# Side-chain swaps in a minibinder against a Schumannella phosphoglycerate mutase

The starting design is a 76-residue, three-helix minibinder whose last helix ends in a pocket on its target, a putative phosphoglycerate mutase from Schumannella. All structures and binding outcomes here are a model's in silico predictions, with nothing measured.

Target: MIALVRHGETDWNAAHLMQGSSDIPLNDTGRQQARDAGDKLAAERDAGEHAWSAVVSSSAIRARETGELIAEKLGVPFIRVYPQWFEQHFGDAEGVPVEEAMRRWPNRDPEGFENDEQARLRALGALEQVAKDFDGRDVIVVAHGTIIRSALMSLTGRELGFLGNATASRLSQGAEGWTVHTFGGETLEDELGEPAAEIVAEVEPA

Starting binder: MNEAVEKFEELLEEFEDALKNGELDSPSQNKTMKKLQKQYKAVVKEVEDGKLDPEDAEKAKELAKKMRNYYSALES

This is the structural model for those sequences.
């Protein structure tokens, strides 16, 4: 089992700034969110649902701090940093207010922006690397909302809702591929309600 | 324009105005994101029921793309 956890809140999240390559630490809310996420994951292990054995993260300080707090709550090691789990690169949109960035670059094409296909492929590659490194173990990966959503939408072929800070999505790899069990703490069925029509599925890839 | 599509557009415009004017804290953002997802699902249902003409279907596609781009930007 792999849990993908979005890092806790930062001041740039609270200010609605585009946060990719900038190394912004957790704020007090974000640290408490990480501790609460750790308590929820520990409760799952104590209930015998999952054998959470290790925490890893992206290279961003906000993901590492979230991962360290979760690892402390679980009493398991924080083992490794995966730079491949870093957030999508926003180039010239970095640090810009979200409303302004959406208005200035409606096609997501500022100079230096990592395009959605590149981000998707990097996310899937990062997921495969974790599965390889931790074969058969239950592990927690702390990363970023956009890179996590990109992986999960690619695996499900579905439009997913908003990922809250420090929420966990759960997936497992079997012989026939990946199964996504939960998104942001909701079952995939509850998140989606009913299967989308083919026309709506076409809206997602564009 | 189909009523579900019109409402989806209105919610996105309200969200954009609130964001531009600095009127969104974290609880308000989360509430708005839930409303947008719910309205997106309502538009999906109209598609499944065969109630969208090609023009409304194209508009729904544009709005869903904008919604997704906001999710990605705010989740960063």
């Amino acid at each position: 089992m792999i849990a993908l956890v979005r890092h806790g809140e930062t001041d740039w999240n609270a200010a609605h700034l585009m946060q990719g390559s900038s190394d912004i630490p957790l704020n007090d809310t974000g640290r408490q969110q990480a501790r609460d996420a750790g308590d929820k994951l520990a409760a799952e292990r104590d209930a015998g649902e999952h054998a959470w054995s290790a925490v890893v993260s992206s290279s961003a300080i906000r993901a590492r701090e979230t991962g360290e707090l979760i690892a402390e709550k679980l009493g398991v090691p924080f083992i490794r940093v995966y730079p491949q789990w870093f957030e999508q690169h926003f180039g010239d949109a970095e640090g810009v207010p979200v409303e302004e960035a959406m208005r200035r670059w409606p096609n997501r094409d500022p100079e230096g922006f990592e395009n959605d296909e590149q981000a998707r492929l990097r996310a899937l590659g990062a997921l495969e690397q974790v599965a390889k490194d931790f074969d058969g173990r239950d592990v927690i990966v702390v990363a970023h909302g956009t890179i996590i959503r990109s992986a999960l939408m690619s695996l499900t072929g579905r439009e997913l809702g908003f990922l809250g800070n420090a929420t966990a999505s759960r997936l497992s790899q079997g012989a026939e591929g990946w199964t996504v069990h939960t998104f942001g703490g909701e079952t995939l069925e509850d998140e989606l309600g009913e299967p989308a029509a083919e026309i709506v599925a076409e809206v997602e890839p564009a | 324009m189909n009523e579900a599509v019109e409402k989806f557009e209105e919610l996105l415009e309200e969200f954009e105005d609130a964001l531009k004017n600095g009127e969104l804290d974290s609880p308000s953002q989360n509430k708005t994101m839930k409303k947008l997802q719910k309205q997106y699902k309502a538009v999906v249902k109209e598609v499944e029921d065969g109630k969208l003409d090609p023009e409304d279907a194209e508009k729904a596609k544009e709005l869903a793309k904008k919604m997704r781009n906001y999710y990605s930007a705010l989740e960063s």

The binder's last residues, S72 to S76, hydrogen-bond through their backbone to target R6, N13, Q19, G145 and T146, while binder E75 forms a salt bridge with target R149. Helix 2 runs along target E159, G161 and F162, and helix 1 rests against target H16 and E99. Swaps always refer to binder residues.

## Trial 1: Y40R/R68N

Y40R/R68N is predicted to be tolerated, leaving the start as the running best. Binder R68 gives up its salt bridge to target E159, keeping a hydrogen bond as asparagine, while the new arginine at 40 takes over the bridge. Moving the positive charge from helix 3 to helix 2 may simply let one swap offset the other.

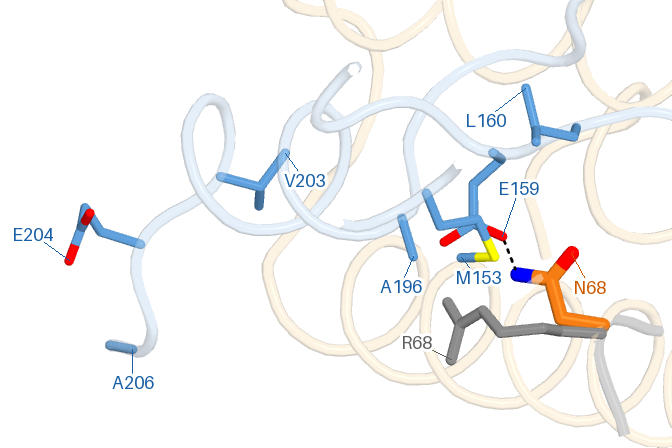
R68N near target M153, E159 and V203, with the old side chain gray, the new one orange and target residues blue. These views use one predicted model apiece and draw its polar contacts as dashes; the text counts only contacts that most of the models share.

## Trial 2: Y40F/S72P

With Y40F/S72P, the design is predicted to bind worse. Without its hydroxyl, the ring at binder position 40 leaves target E159 for V200. Proline at 72 keeps the backbone hydrogen bond to target T146 and adds packing there, but lacks the amide hydrogen a helix normally uses. Either swap could be responsible.

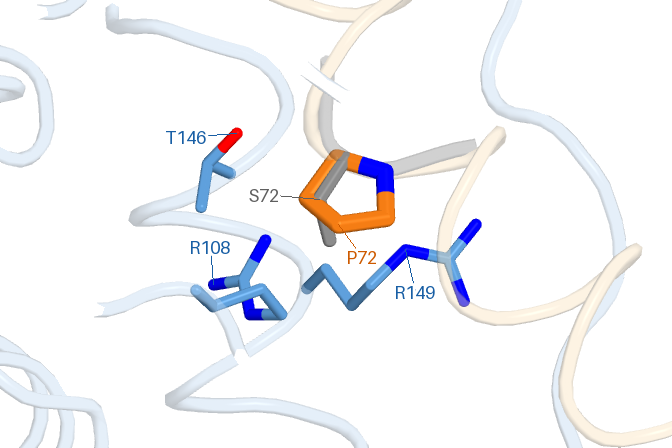
S72P with target R108, T146 and R149.

## Trial 3: Y40F/A73L

Y40F/A73L is predicted to be damaging. The phenylalanine again leaves target E159, this time for I199. Leucine at 73 retains alanine's contacts with target M18 and V98 and reaches M102, while binder N69 loses target R108. Crowding is possible, although Y40F, shared with the previous trial, is also a suspect.

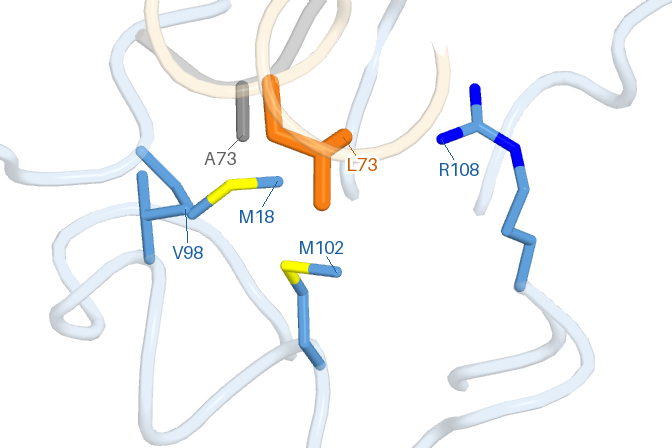
A73L among target M18, V98, M102 and R108.

## Trial 4: L19F/A64L

The L19F/A64L variant is predicted to bind worse. Phenylalanine in helix 1 adds target V98 to leucine's contacts with H16 and E99, and position 64 loses its faint touch on target V203. Binder S26 and Q29 lose their hydrogen bonds to target E9 and H16, but that also happens in the tolerated first trial, so the contacts offer no clear explanation.

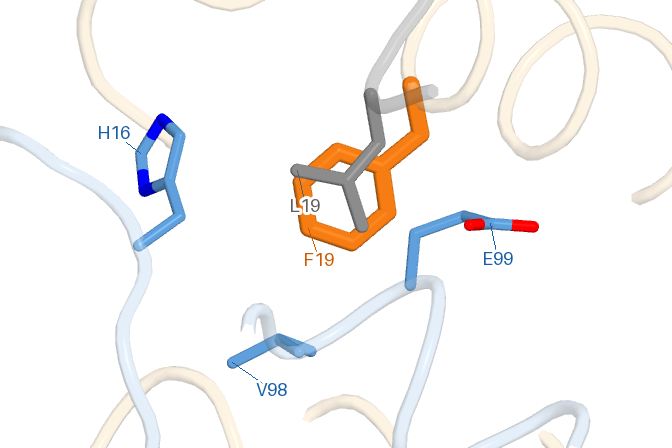
L19F beside target H16, V98 and E99.

## Trial 5: Q37V/L74Q

Q37V/L74Q is predicted to be severely damaging. Valine at 37 trades target G161 for L192. Glutamine at 74 keeps the backbone bond to target R6 and hydrogen-bonds to H16, but puts a polar amide where leucine sat against target V98 and F162. Burying that amide between greasy side chains is a plausible cost, though neither swap is tested alone.

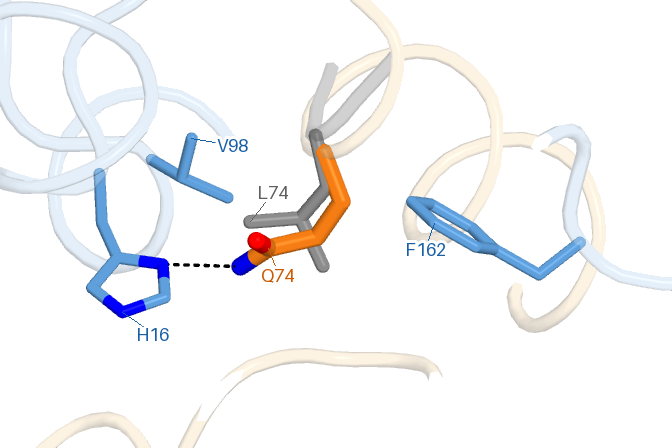
L74Q with target H16, V98 and F162.

## Trial 6: N69H/E75P

For N69H/E75P, predicted binding is far worse. Histidine at 69 preserves the packing on target M102 and R108 and adds a hydrogen bond to R108. The larger change is at 75, where proline presses on target R6 and loses both the salt bridge to R149 and the hydrogen bond to the L163 backbone. Binder R68 also loses its bridge to target E159.

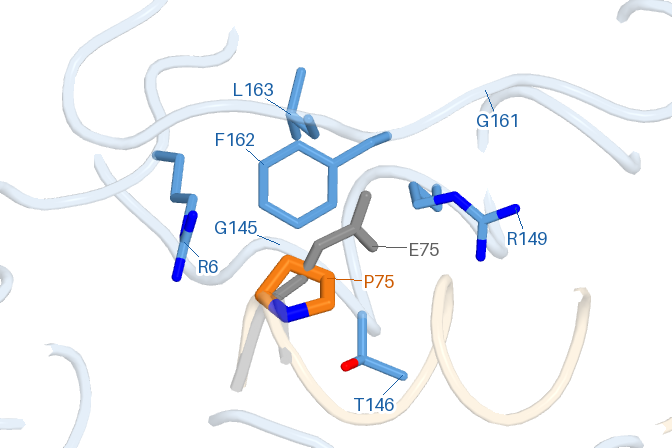
E75P near target R6, G145, R149 and L163.

## Trial 7: Q37H/K41I

Q37H/K41I is predicted to be advantageous and becomes the running best. Where glutamine touched only target G161, histidine lies across E159, L160 and G161. Isoleucine at 41 replaces lysine's hydrogen bond to the target E191 backbone with packing on L192. An exposed hydrogen bond competes with water, so a hydrophobic contact may be worth more here, but the credit belongs to the pair.

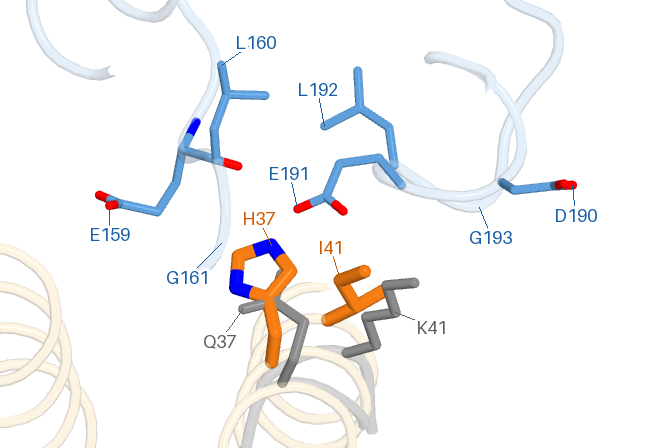
Q37H and K41I alongside target E159, L160, G161, E191 and L192.

## Trial 8: Q29E/Y70K

Adding Q29E/Y70K gives a design predicted to bind worse than the running best. Glutamate at 29 drops the hydrogen bond to target H16 and finds no lasting partner. Lysine at 70 touches only target M102, whereas tyrosine also covered V98, and the binder shifts on the target. A charged side chain is probably a poor match for that hydrophobic patch.

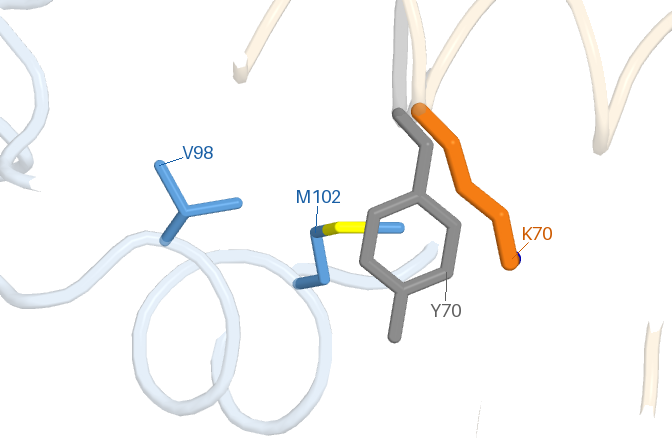
Y70K next to target V98 and M102.

## Trial 9: H37N/S76Q

H37N/S76Q is predicted to be damaging. Asparagine at 37 retreats to target G161 alone. Glutamine at the binder's tip reaches target M18 and E87 and gains backbone bonds to R6 and H7, yet just upstream, binder S72 loses a hydrogen bond to target R149. The bigger side chain may unsettle its neighbors, or removing the histidine may be the cost.

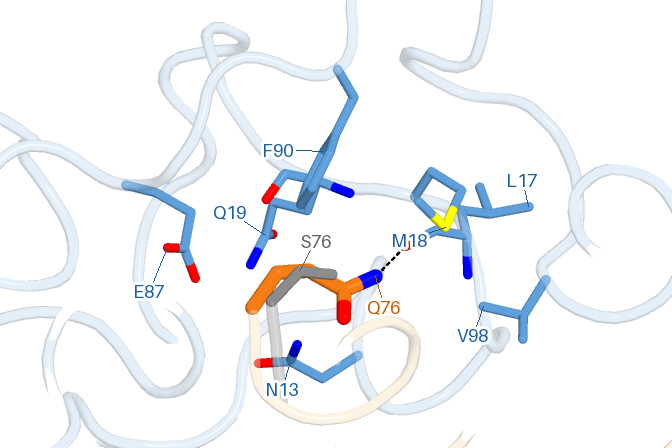
S76Q among target N13, M18, Q19, E87 and F90.

## Trial 10: L19I/Y70D

With L19I/Y70D, predicted binding is worse. Isoleucine at 19 keeps target E99 and gains M102 but lets go of H16 and V98. Aspartate at 70 also loses target V98, and the binder again changes position. Both charges at 70 now accompany a shift, which suggests that this patch prefers a neutral partner.

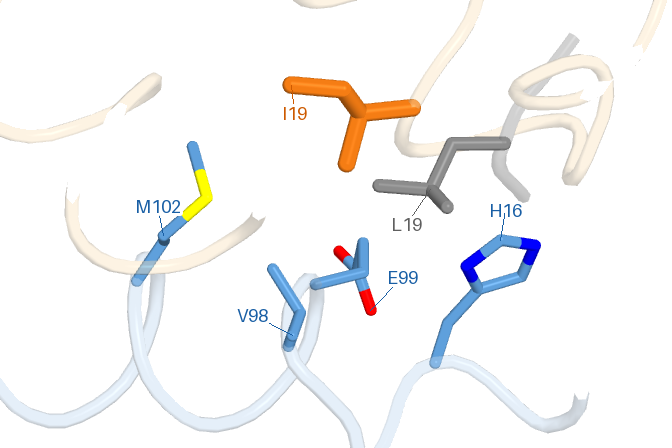
L19I with target H16, V98, E99 and M102.

## Trial 11: K65S/E75K

K65S/E75K is predicted to be heavily damaging. Serine at 65 loses lysine's hydrogen bond to target N107. Lysine at 75 gives up the salt bridge to target R149 and the bonds to the T146 and L163 backbone, and brings a positive charge close to R6. Neighboring binder L74 loses its own backbone bond to that arginine. Repulsion in an arginine-lined pocket is a likely contributor.

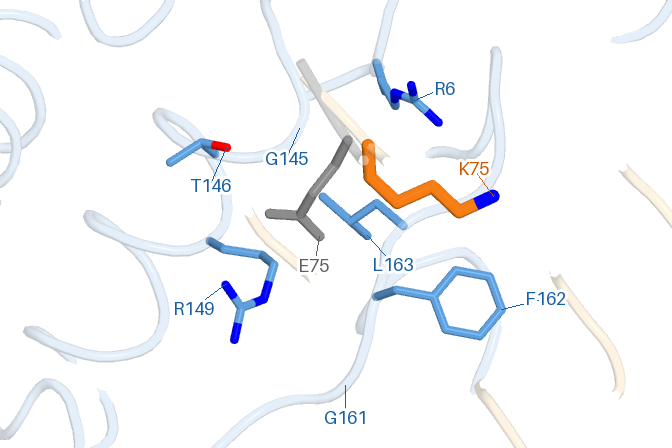
E75K near target R6, T146, R149 and L163.

## Trial 12: L24R/S72G

The L24R/S72G design is predicted to bind much worse. In the binder's first loop, arginine only grazes target A14, A15 and H16, losing the backbone bond that L24 made to H16. Glycine at 72 keeps its backbone bond to target T146 but has no hydroxyl for R149. It may also loosen the helix just where it enters the pocket.

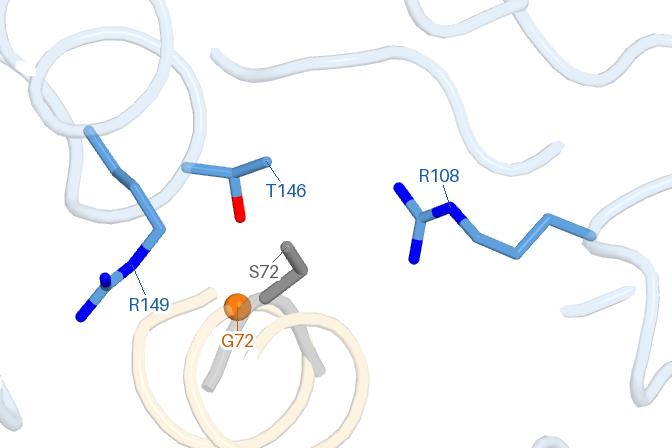
S72G beside target R108, T146 and R149.

## Trial 13: L19I/K34E

L19I/K34E is predicted to be damaging. Isoleucine again loses target H16 and V98, leaving only E99, so its branch near the backbone seems to fit less well than leucine's shape. Reversing the charge at 34 also removes a salt bridge to target E186. Both losses could contribute.

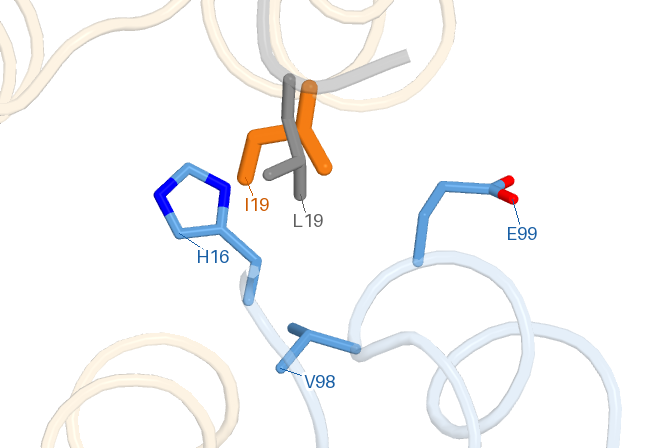
L19I against target H16, V98 and E99.

## Trial 14: A64T/E75S

A64T/E75S is predicted to bind better and joins Q37H/K41I in the running best. Position 64 has no stable target contact before or after. Serine at 75 forgoes the salt bridge to target R149 but keeps the backbone bonds to R6 and G145 and the hydrogen bond to the L163 backbone. Binder H37, meanwhile, moves over to target E191.

The salt bridge is evidently dispensable in the model. Glutamate and serine both bond to target L163, while proline and lysine do not, so that bond may matter more than a negative charge. An indirect contribution from A64T remains possible.

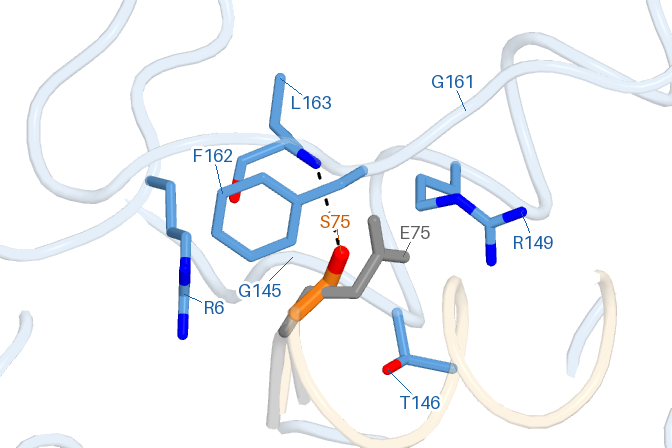
E75S with target R6, G145, R149 and L163.

## Trial 15: Y70H/Y71N

Y70H/Y71N is predicted to bind about as well as the running best and is not carried forward. Histidine at 70 keeps target M102 but loses V98. Asparagine at 71 exchanges ring packing on target F162 for hydrogen bonds to E159 and the backbone of L160 and F162. These bonds may compensate, or a neutral ring at 70 may be enough.

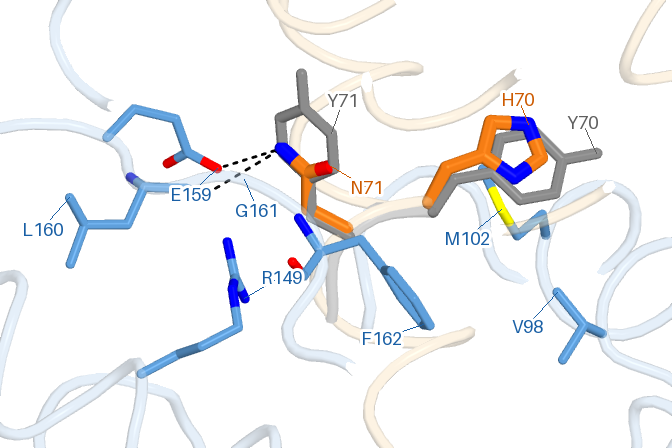
Y71N and Y70H near target V98, M102, E159, L160 and F162.

## Trial 16: N69M/S75P

For N69M/S75P, the prediction is worse binding. Methionine at 69 packs on target M102 and P106 but loses R108 and the hydrogen bond to the P106 backbone. Proline at 75 once more pushes against target R6 and cannot bond to L163, consistent with this position needing a suitable polar group.

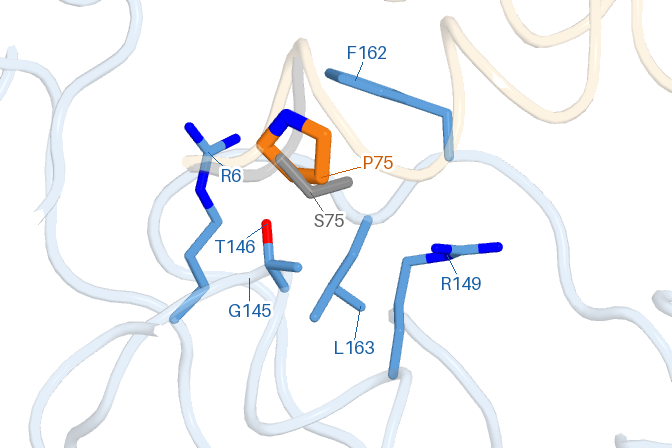
S75P among target R6, G145, F162 and L163.

## Trial 17: Y70H/S76I

Y70H/S76I is predicted to be strongly damaging. Histidine again loses target V98. Isoleucine at the tip adds packing on target M18 and Q19 but cannot make serine's hydrogen bond to the Q19 backbone. Since Y70H was tolerated alongside Y71N, suspicion falls mainly on S76I. Glutamine lost the same bond, suggesting that this spot suits a small hydroxyl.

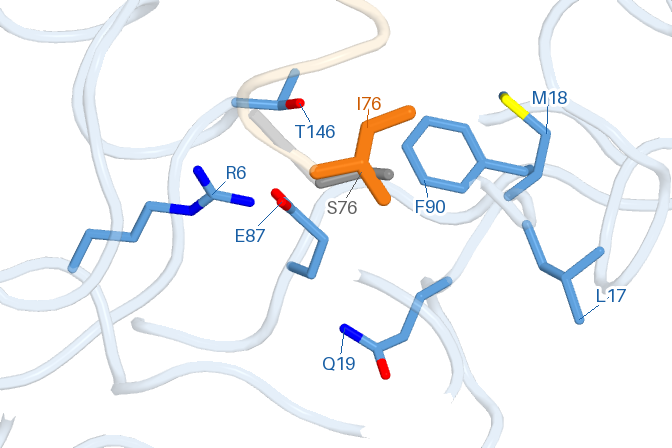
S76I with target R6, M18, Q19 and F90.

## The resulting design

The overall best comes from trial 14 and carries Q37H/K41I/A64T/E75S. It is predicted to bind better than the start, with a confidently modelled interface.

Final binder: MNEAVEKFEELLEEFEDALKNGELDSPSQNKTMKKLHKQYIAVVKEVEDGKLDPEDAEKAKELTKKMRNYYSALSS

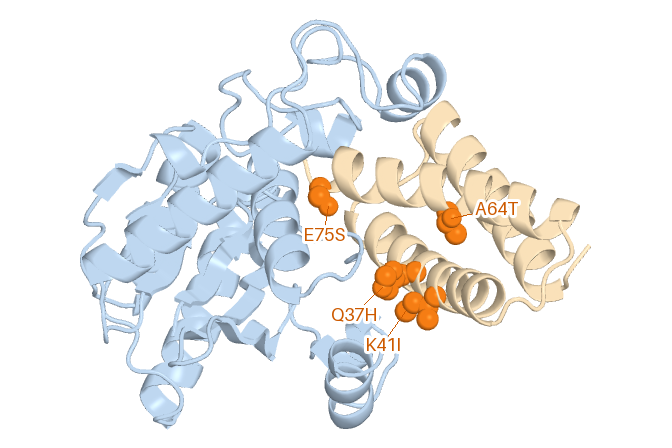
The whole final complex, with the target pale blue, the binder pale orange and side chains that differ from the start as orange spheres.

## What this target wants

Because every trial pairs two swaps, single-position preferences are inferences. The predictions favor a binder tail whose backbone bonds to target R6, N13, G145 and T146. Small hydroxyl side chains suit binder positions 72, 75 and 76, with the last two bonding to the backbone of target L163 and Q19. Alanine at 73 and leucine at 74 supply hydrophobic contact with target M18, V98 and F162.

Around that anchor, they favor leucine at binder position 19, asparagine at 69, a neutral ring at 70 against target M102, and histidine at 37 with isoleucine at 41 beside target E191 and L192. There appears to be latitude at 40, 68 and 71, where polar replacements that engage target E159 are tolerated.

The predictions argue against proline at binder position 72 or 75, glycine at 72, lysine at 75, bulk at 73 or 76, a polar group at 74, charge at 70 and phenylalanine at 40. Extra packing in the pocket repeatedly accompanies worse predicted binding, so preserving the tail's hydrogen bonds looks more useful than filling space.